The target was UPF0102 protein BDI_2565 from Parabacteroides distasonis.

Target sequence: MARQNDMGREGESEARAYLVKHGYNVLHTNWHWHHYELDIIAVKEDELIVVEVKTRSEDFLLSPEDAVDTKKIRRIVAAADAYVRYFNIDLPVRFDIVTLIKKETGFLIDHIEDAFYAPCR

Starting nanobody, numbered sequentially along the chain: ELQLVESGGGLVQAGGSLTVSCAASGFTFSEFDMGWSRQAPGKERELVAMIFVDGSITYADTVEGRFTISRDNAKNTLYLQMNSLKPEDTAMYYCVADEEERGVRRTVVYRYWGQGTQVTVSG

Co-folded model of the target and the binder:
Amino acid sequence: MARQNDMGREGESEARAYLVKHGYNVLHTNWHWHHYELDIIAVKEDELIVVEVKTRSEDFLLSPEDAVDTKKIRRIVAAADAYVRYFNIDLPVRFDIVTLIKKETGFLIDHIEDAFYAPCR
Amino acid sequence: ELQLVESGGGLVQAGGSLTVSCAASGFTFSEFDMGWSRQAPGKERELVAMIFVDGSITYADTVEGRFTISRDNAKNTLYLQMNSLKPEDTAMYYCVADEEERGVRRTVVYRYWGQGTQVTVSG
């Protein structure tokens, strides 16, 4: 739906602004290479932080926690590995989730640091 | 009850200057990060400037050097001084207030915005 696409782009822009405010040096947004896709890649305190951005309506907030499923985690980890190899990065990698919930009169940003890890390494 | 009321918008010639302001109430003004967003017709909302409780300031690349954000905690008022205005700056300008709660590995930000004030730059 058009409203979902608008929330997704607005959500990624707001997530970037939030990260910059909190001292993250954003390297890429919406990085694509071959079949790999990463929302935001940043550096902070000698860590590479790969951020998955989730945009939800207020109705989704009332559902059971909509965690990133195992298949998505594996794809993100694979994409992060590709990124690290492509740019010759020599930093430990951290995976975060930023969830943006659109409300009638504002936004809620929920940032979970170290939300998941690379199970196949 | 949190309220943000923007004013000072209007029509201005390209190259001109304009200041918009935001009157805030219903919260402890000095404890919120404050800022300005804008939305041009058919475009996505863009965060223009933020001024944080610690006094640090950030600007979008598109306005840096031309716009100045400031706050007066005694008057609960946020300002945006816009200089060297371009037709591309035409937009509805919204006051933004961020309430932040920090945990050990989790940060939650509640963002509020007002009704907006229209700025129109004619070339």

All structures and mutation effects described here were predicted by computation, not measured.

The first mutant combined D33N and R106G. In the starting binder, which served as the reference, Asp33 in CDR1 formed a salt bridge with target Lys21, while Arg106 in CDR3 paired with target Asp110 and lay against Ile112. This mutant was predicted to bind far less well than the reference and could not be placed on the target with confidence. Removing two complementary charges probably contributed, and glycine may also have loosened the loop.

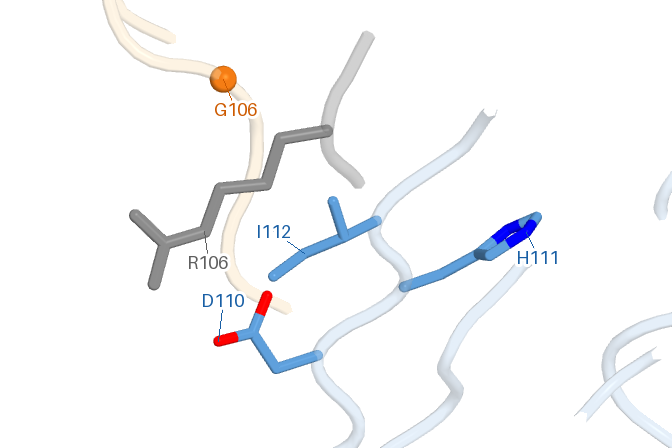
R106G near target Asp110, His111 and Ile112 in the reference pose, with the old side chain gray, the new residue orange and target residues blue. The close-ups each come from a single predicted structure, whose polar contacts are dashed; a bond that most other predictions lack is treated as absent in the text.

I57T and T58Y changed neighboring CDR2 residues, neither of which had a steady contact with the target. The predicted call was better binding, and this mutant became the reference. Thr57 still made no lasting contact, but Tyr58 reached Ala17 on a target helix, and binder Arg45 gained a salt bridge with target Glu10. The aromatic ring plausibly covered surface that threonine was too short to reach, although the two mutations were not tested separately.

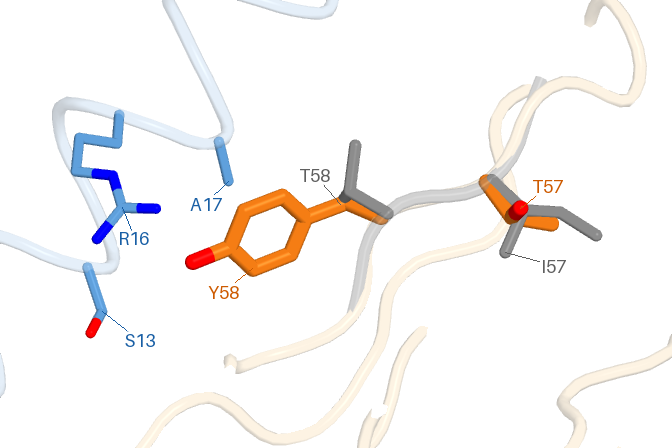
T58Y and I57T in the mutant's pose, with target Ser13, Arg16 and Ala17.

Next, D33G removed the side chain paired with target Lys21, and R111N replaced a CDR3 arginine that bridged to target Glu14 and met Phe107 through both packing and a backbone hydrogen bond. The computed verdict was greatly reduced binding, so the reference stayed. No reliable pose emerged. Neither replacement carried a charge, and asparagine lacked arginine's long stem to lay against an aromatic ring, so either loss could have been responsible.

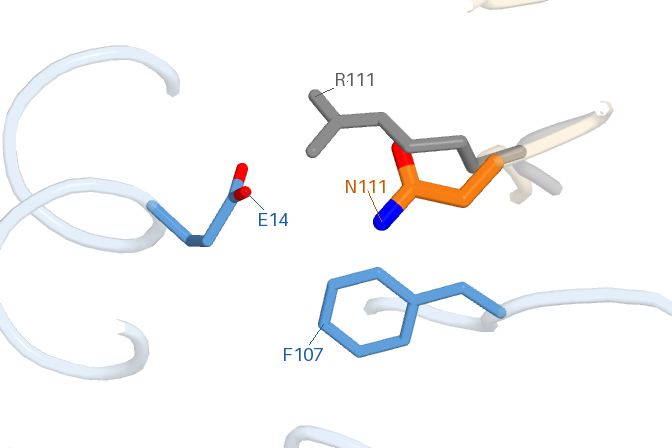
R111N beside target Glu14 and Phe107, in the reference pose.

E99R and R102T altered two CDR3 positions, where Glu99 had no consistent target partner and Arg102 only grazed target His22. The modelled interface was more stable afterward, and both mutations were carried forward. Neither new residue held a steady contact, and the bridge from binder Arg45 to target Glu10 disappeared. The contacts did not explain this gain.

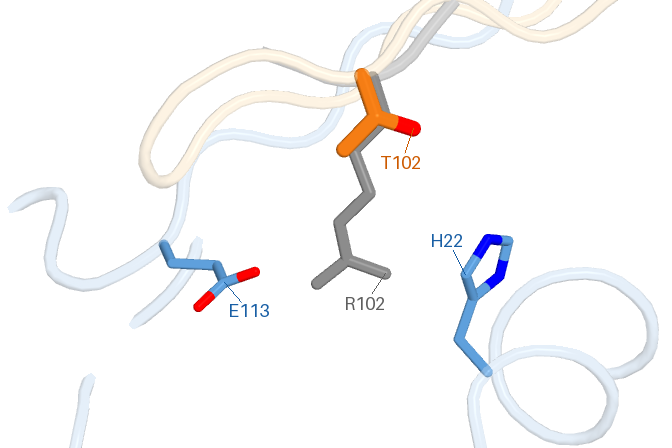
R102T with target His22 and Glu113.

T107V and R111Y also lay in CDR3. Binder Thr107 had rested on target Tyr18 and shared a backbone hydrogen bond with target His111, while binder Arg111 had engaged Glu14 and Phe107. In the prediction, this mutant fell far short of the reference. Val107 merely brushed target Ile109, and binder Glu100 lost its salt bridge with target Lys21. Tyr111 still touched Glu14 and Phe107, but offered the glutamate a neutral hydrogen bond. Lost charge pairing and lost backbone bonds were both likely costs.

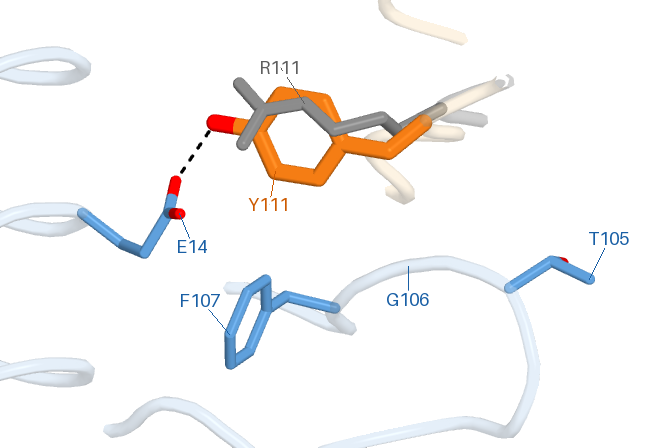
R111Y in the mutant's pose, with target Glu14, Thr105, Gly106 and Phe107.

F52M replaced a CDR2 ring that leaned on target Lys21, and T107I enlarged the threonine beside target Tyr18 and His111. The predicted call on the pair was worse binding. Met52 still touched Lys21, and Ile107 kept the backbone bond while packing against target Tyr18, His111 and Glu113. However, binder Tyr58 lost a contact with target Arg16. A flexible methionine may have supported the CDR2 patch less well than a flat ring, and the extra packing by isoleucine brought no net benefit.

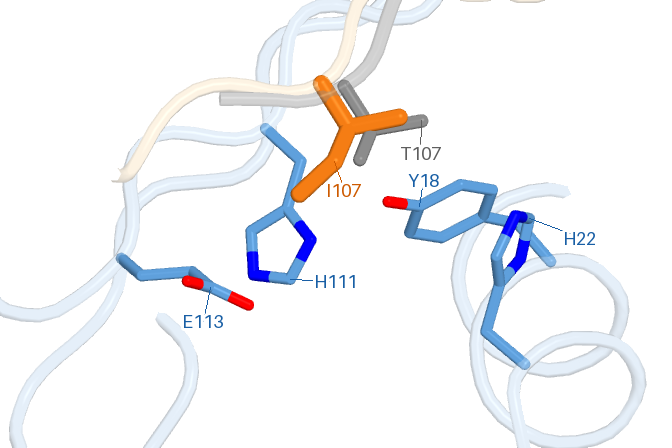
T107I among target Tyr18, His22, His111 and Glu113.

Y58T removed the ring lying on target Arg16 and Ala17. It came with V109I, at a CDR3 valine that touched target Tyr18 and Ile109 and hydrogen-bonded to the latter's backbone. The verdict was a large drop in predicted binding. The new isoleucine kept the valine's contacts, but the binder shifted, and Thr58 met target Val20 instead. Loss of the ring's coverage was a plausible cause, though added bulk at position 109 could also have displaced the binder.

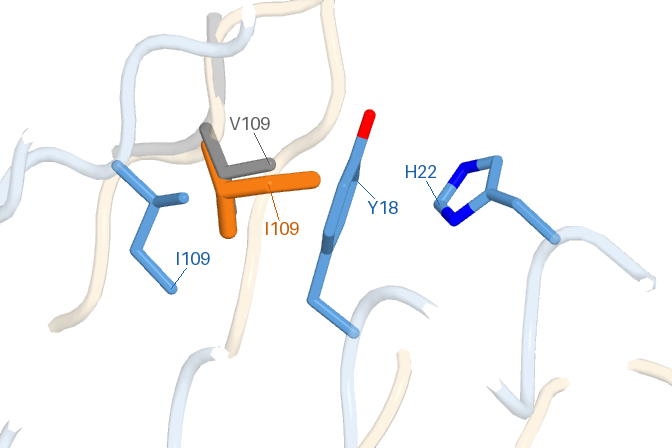
V109I with target Tyr18, His22 and Ile109.

E100D shortened a CDR3 glutamate that packed against and bridged to target Lys21 and hydrogen-bonded to His22, while Y110E replaced a tyrosine resting on target Leu108. The resulting interface was expected to be much less stable. Asp100 retained both polar interactions but lost the packing. Binder Glu110 still touched Leu108 and added a salt bridge with target Lys103. This suggested that an extra charge pair could not make up for the nonpolar surface given away.

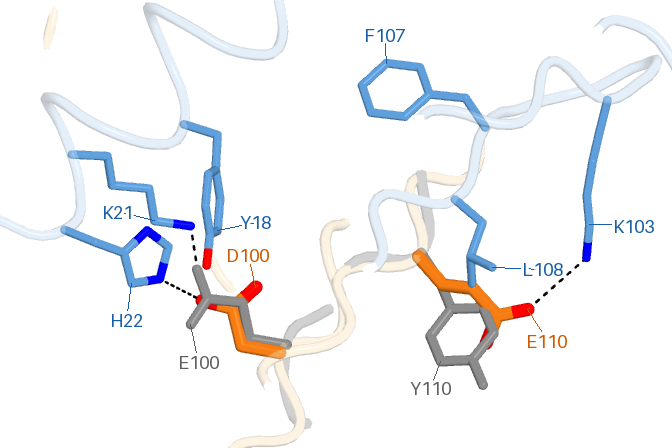
E100D and Y110E with target Lys21, His22, Lys103 and Leu108.

D33T and E100D together changed both binder acids that held target Lys21. This mutant was predicted to underperform the reference by a wide margin. Thr33 scarcely reached the lysine, and Asp100 again kept its polar contacts without the packing. The pose moved, and binder Tyr58 left target Arg16. The lysine seemed to need both charge and adequate reach from its partners.

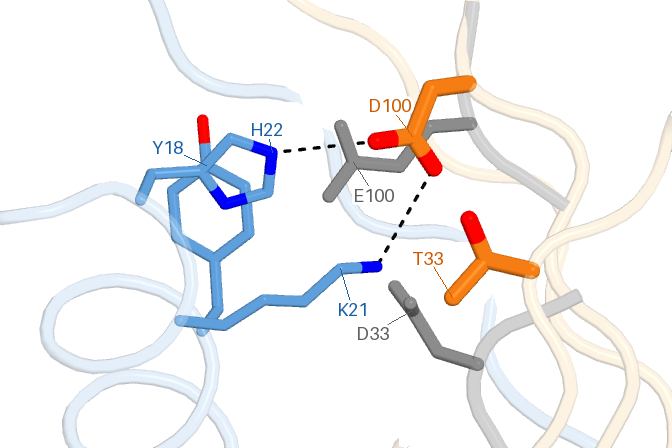
E100D and D33T near target Tyr18, Lys21 and His22.

D33R and R106E reversed two binder charges, previously paired with target Lys21 and Asp110 respectively. The computed call was far worse binding, and no dependable placement was found. In the reference arrangement, each new side chain would have faced a charge of its own sign. The binder's net charge was unchanged, which pointed to the importance of where each charge sat.

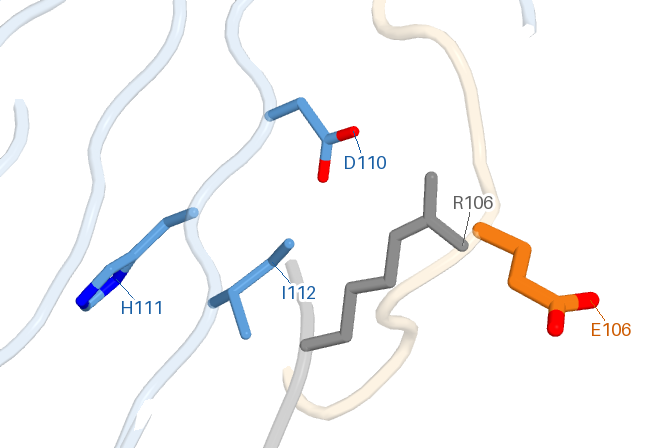
R106E in the reference pose, near target Asp110, His111 and Ile112.

D33L put a hydrophobic residue in place of the acid facing target Lys21, and Y110F took the hydroxyl off the ring on target Leu108. The predicted verdict was sharply reduced binding, with the binder's position left uncertain. Leucine could not balance the lysine's charge, making it a likelier culprit than the conservative ring change, although this mutant could not separate them.

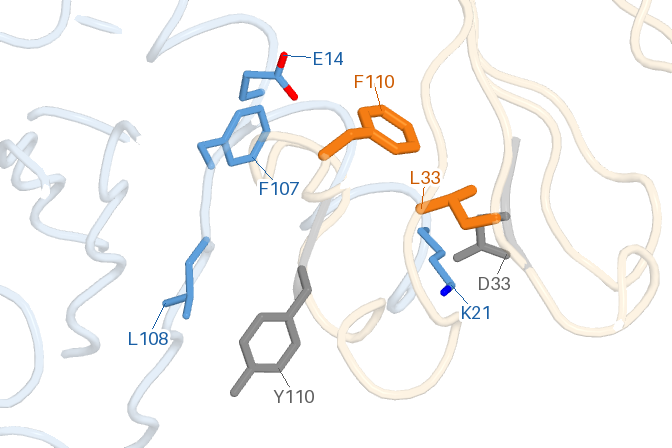
D33L and Y110F in the reference pose, with target Glu14, Lys21, Phe107 and Leu108.

F52L and Y58L replaced both CDR2 rings, Phe52 on target Lys21 and Tyr58 on target Arg16 and Ala17. The interface was modelled as less stable. The binder shifted, and both leucines settled against Lys21. Binder Asp98 gained a salt bridge to that lysine and Trp113 a backbone bond to target Thr105, but binder Arg111 now brought a like charge close to Lys21. Leucine apparently could not reproduce the broad coverage that the rings gave the helix.

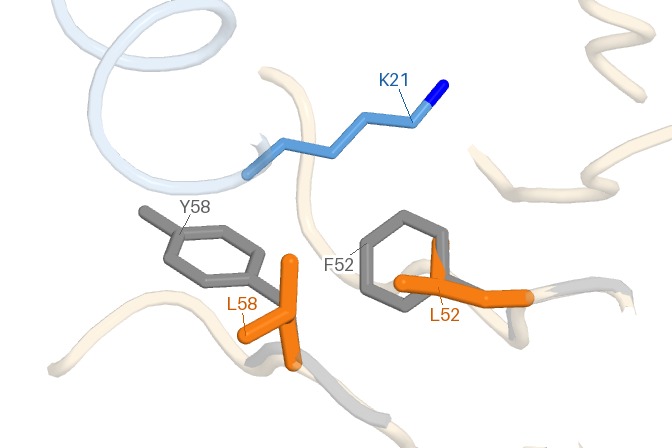
Y58L and F52L around target Lys21, in the mutant's pose.

D33Q neutralized the acid at target Lys21, and V109H replaced the valine tucked against target Tyr18 and Ile109. The binder carrying both was predicted to trail far behind the reference. Its pose was too uncertain for contacts to be read. Besides the missing salt bridge, a larger, polar histidine may have fitted poorly in a site that suited a small hydrophobic group.

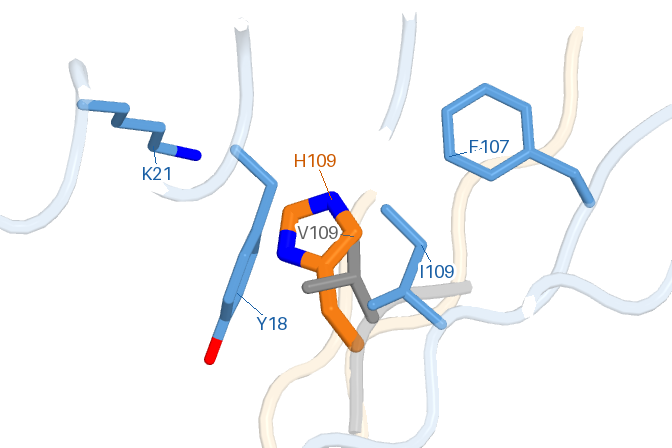
V109H with target Tyr18, Lys21, Phe107 and Ile109.

D33G was then paired with Y110W, deleting the side chain that met target Lys21 and enlarging the ring on target Leu108. The call was much worse predicted binding, again without a trustworthy pose. Tryptophan may have crowded its site, but loss of the Asp33 charge offered a simpler reading, since every mutant lacking it had fared similarly.

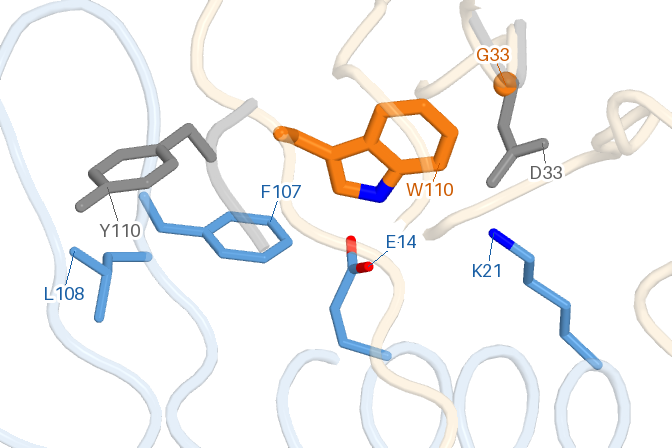
Y110W and D33G in the reference pose, with target Glu14, Lys21, Phe107 and Leu108.

S56I in CDR2 and V104P in CDR3 changed residues with no persistent target contact. The computed verdict was improved binding, and this mutant became the reference. Ile56 lightly touched target Val20, while Pro104 had no steady partner. Binder Phe52 gained packing with target Ala17 and framework Asp61 a hydrogen bond to target Thr29, whereas Glu100 lost its bond to target His22. The CDR3 backbone pairing also lay two residues earlier along the target strand. Proline may have favored a different loop shape, and isoleucine may have extended the hydrophobic patch, but neither could be credited alone.

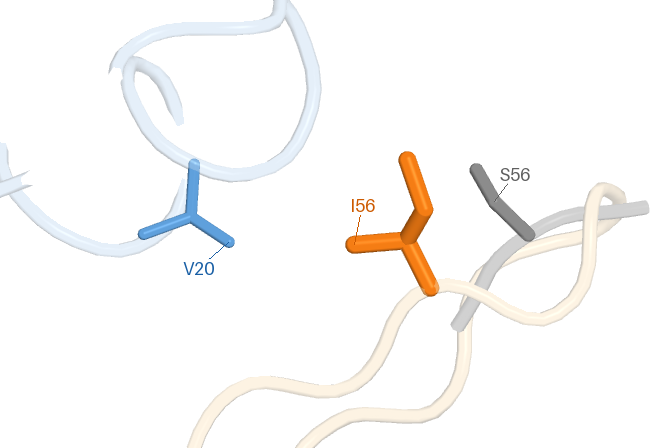
S56I beside target Val20.

F52Y added a hydroxyl to the ring on target Ala17 and Lys21, and R105K replaced a CDR3 arginine that now bridged to target Asp110 and lay against Ile112. The predicted interface became far less stable. The pose shifted, Tyr52 kept only Lys21, and Lys105 moved to target Glu113 and Asp114. Binder Glu100, Arg106 and Thr107 regained earlier contacts, but Tyr58 lost target Arg16 and Val20, and Asp61 lost Thr29. The hydroxyl may have been awkward beside Ala17, or lysine may have been a poor substitute for arginine's broad charged group.

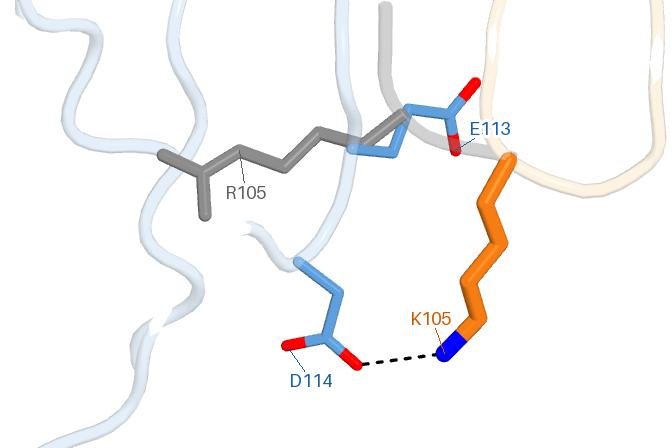
R105K in the mutant's pose, with target Glu113 and Asp114.

The best design overall carried S56I, I57T, T58Y, E99R, R102T and V104P, and was predicted to bind far better than the starting nanobody, with a confidently modelled interface.

Final sequence: ELQLVESGGGLVQAGGSLTVSCAASGFTFSEFDMGWSRQAPGKERELVAMIFVDGITYYADTVEGRFTISRDNAKNTLYLQMNSLKPEDTAMYYCVADREETGPRRTVVYRYWGQGTQVTVSG

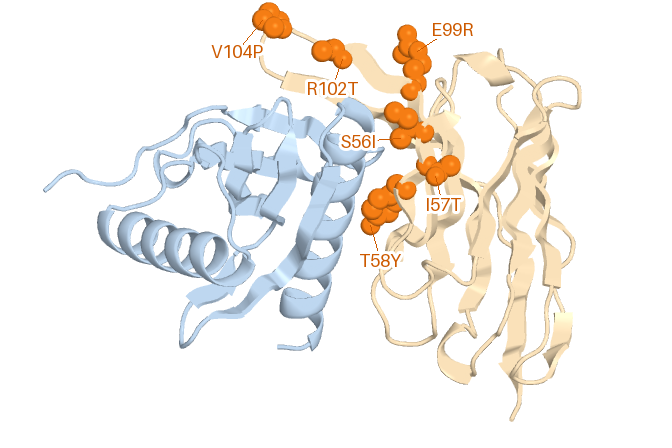
The whole final complex, with the target pale blue, the binder pale orange and side chains that differ from the start as orange spheres.

Taken together, the predictions favored a binder that engaged both a helix and a strand of this target. At the helix, they favored the acids Asp33 and Glu100 around target Lys21, with Phe52 over target Ala17 and Lys21 and Tyr58 across target Arg16, Ala17 and Val20. Framework Asp61 and Glu64 supplied further acids for Arg16.

Along the strand, binder Thr107, Val109 and Arg111 made backbone hydrogen bonds to target Ile109, Phe107 and the adjoining Thr105, respectively. The favored side chains there were compact valines at binder positions 108 and 109, against target Leu108 and Phe107, along with arginines at 105 and 106 for target Asp110 and at 111 for target Glu14.

Because mutations came in pairs, these preferences remained inferences. The predictions argued against removing or reversing the paired charges, shortening Glu100, or replacing the CDR2 rings, even with similar residues. Every predicted gain came from changing positions that had made little or no contact with the target.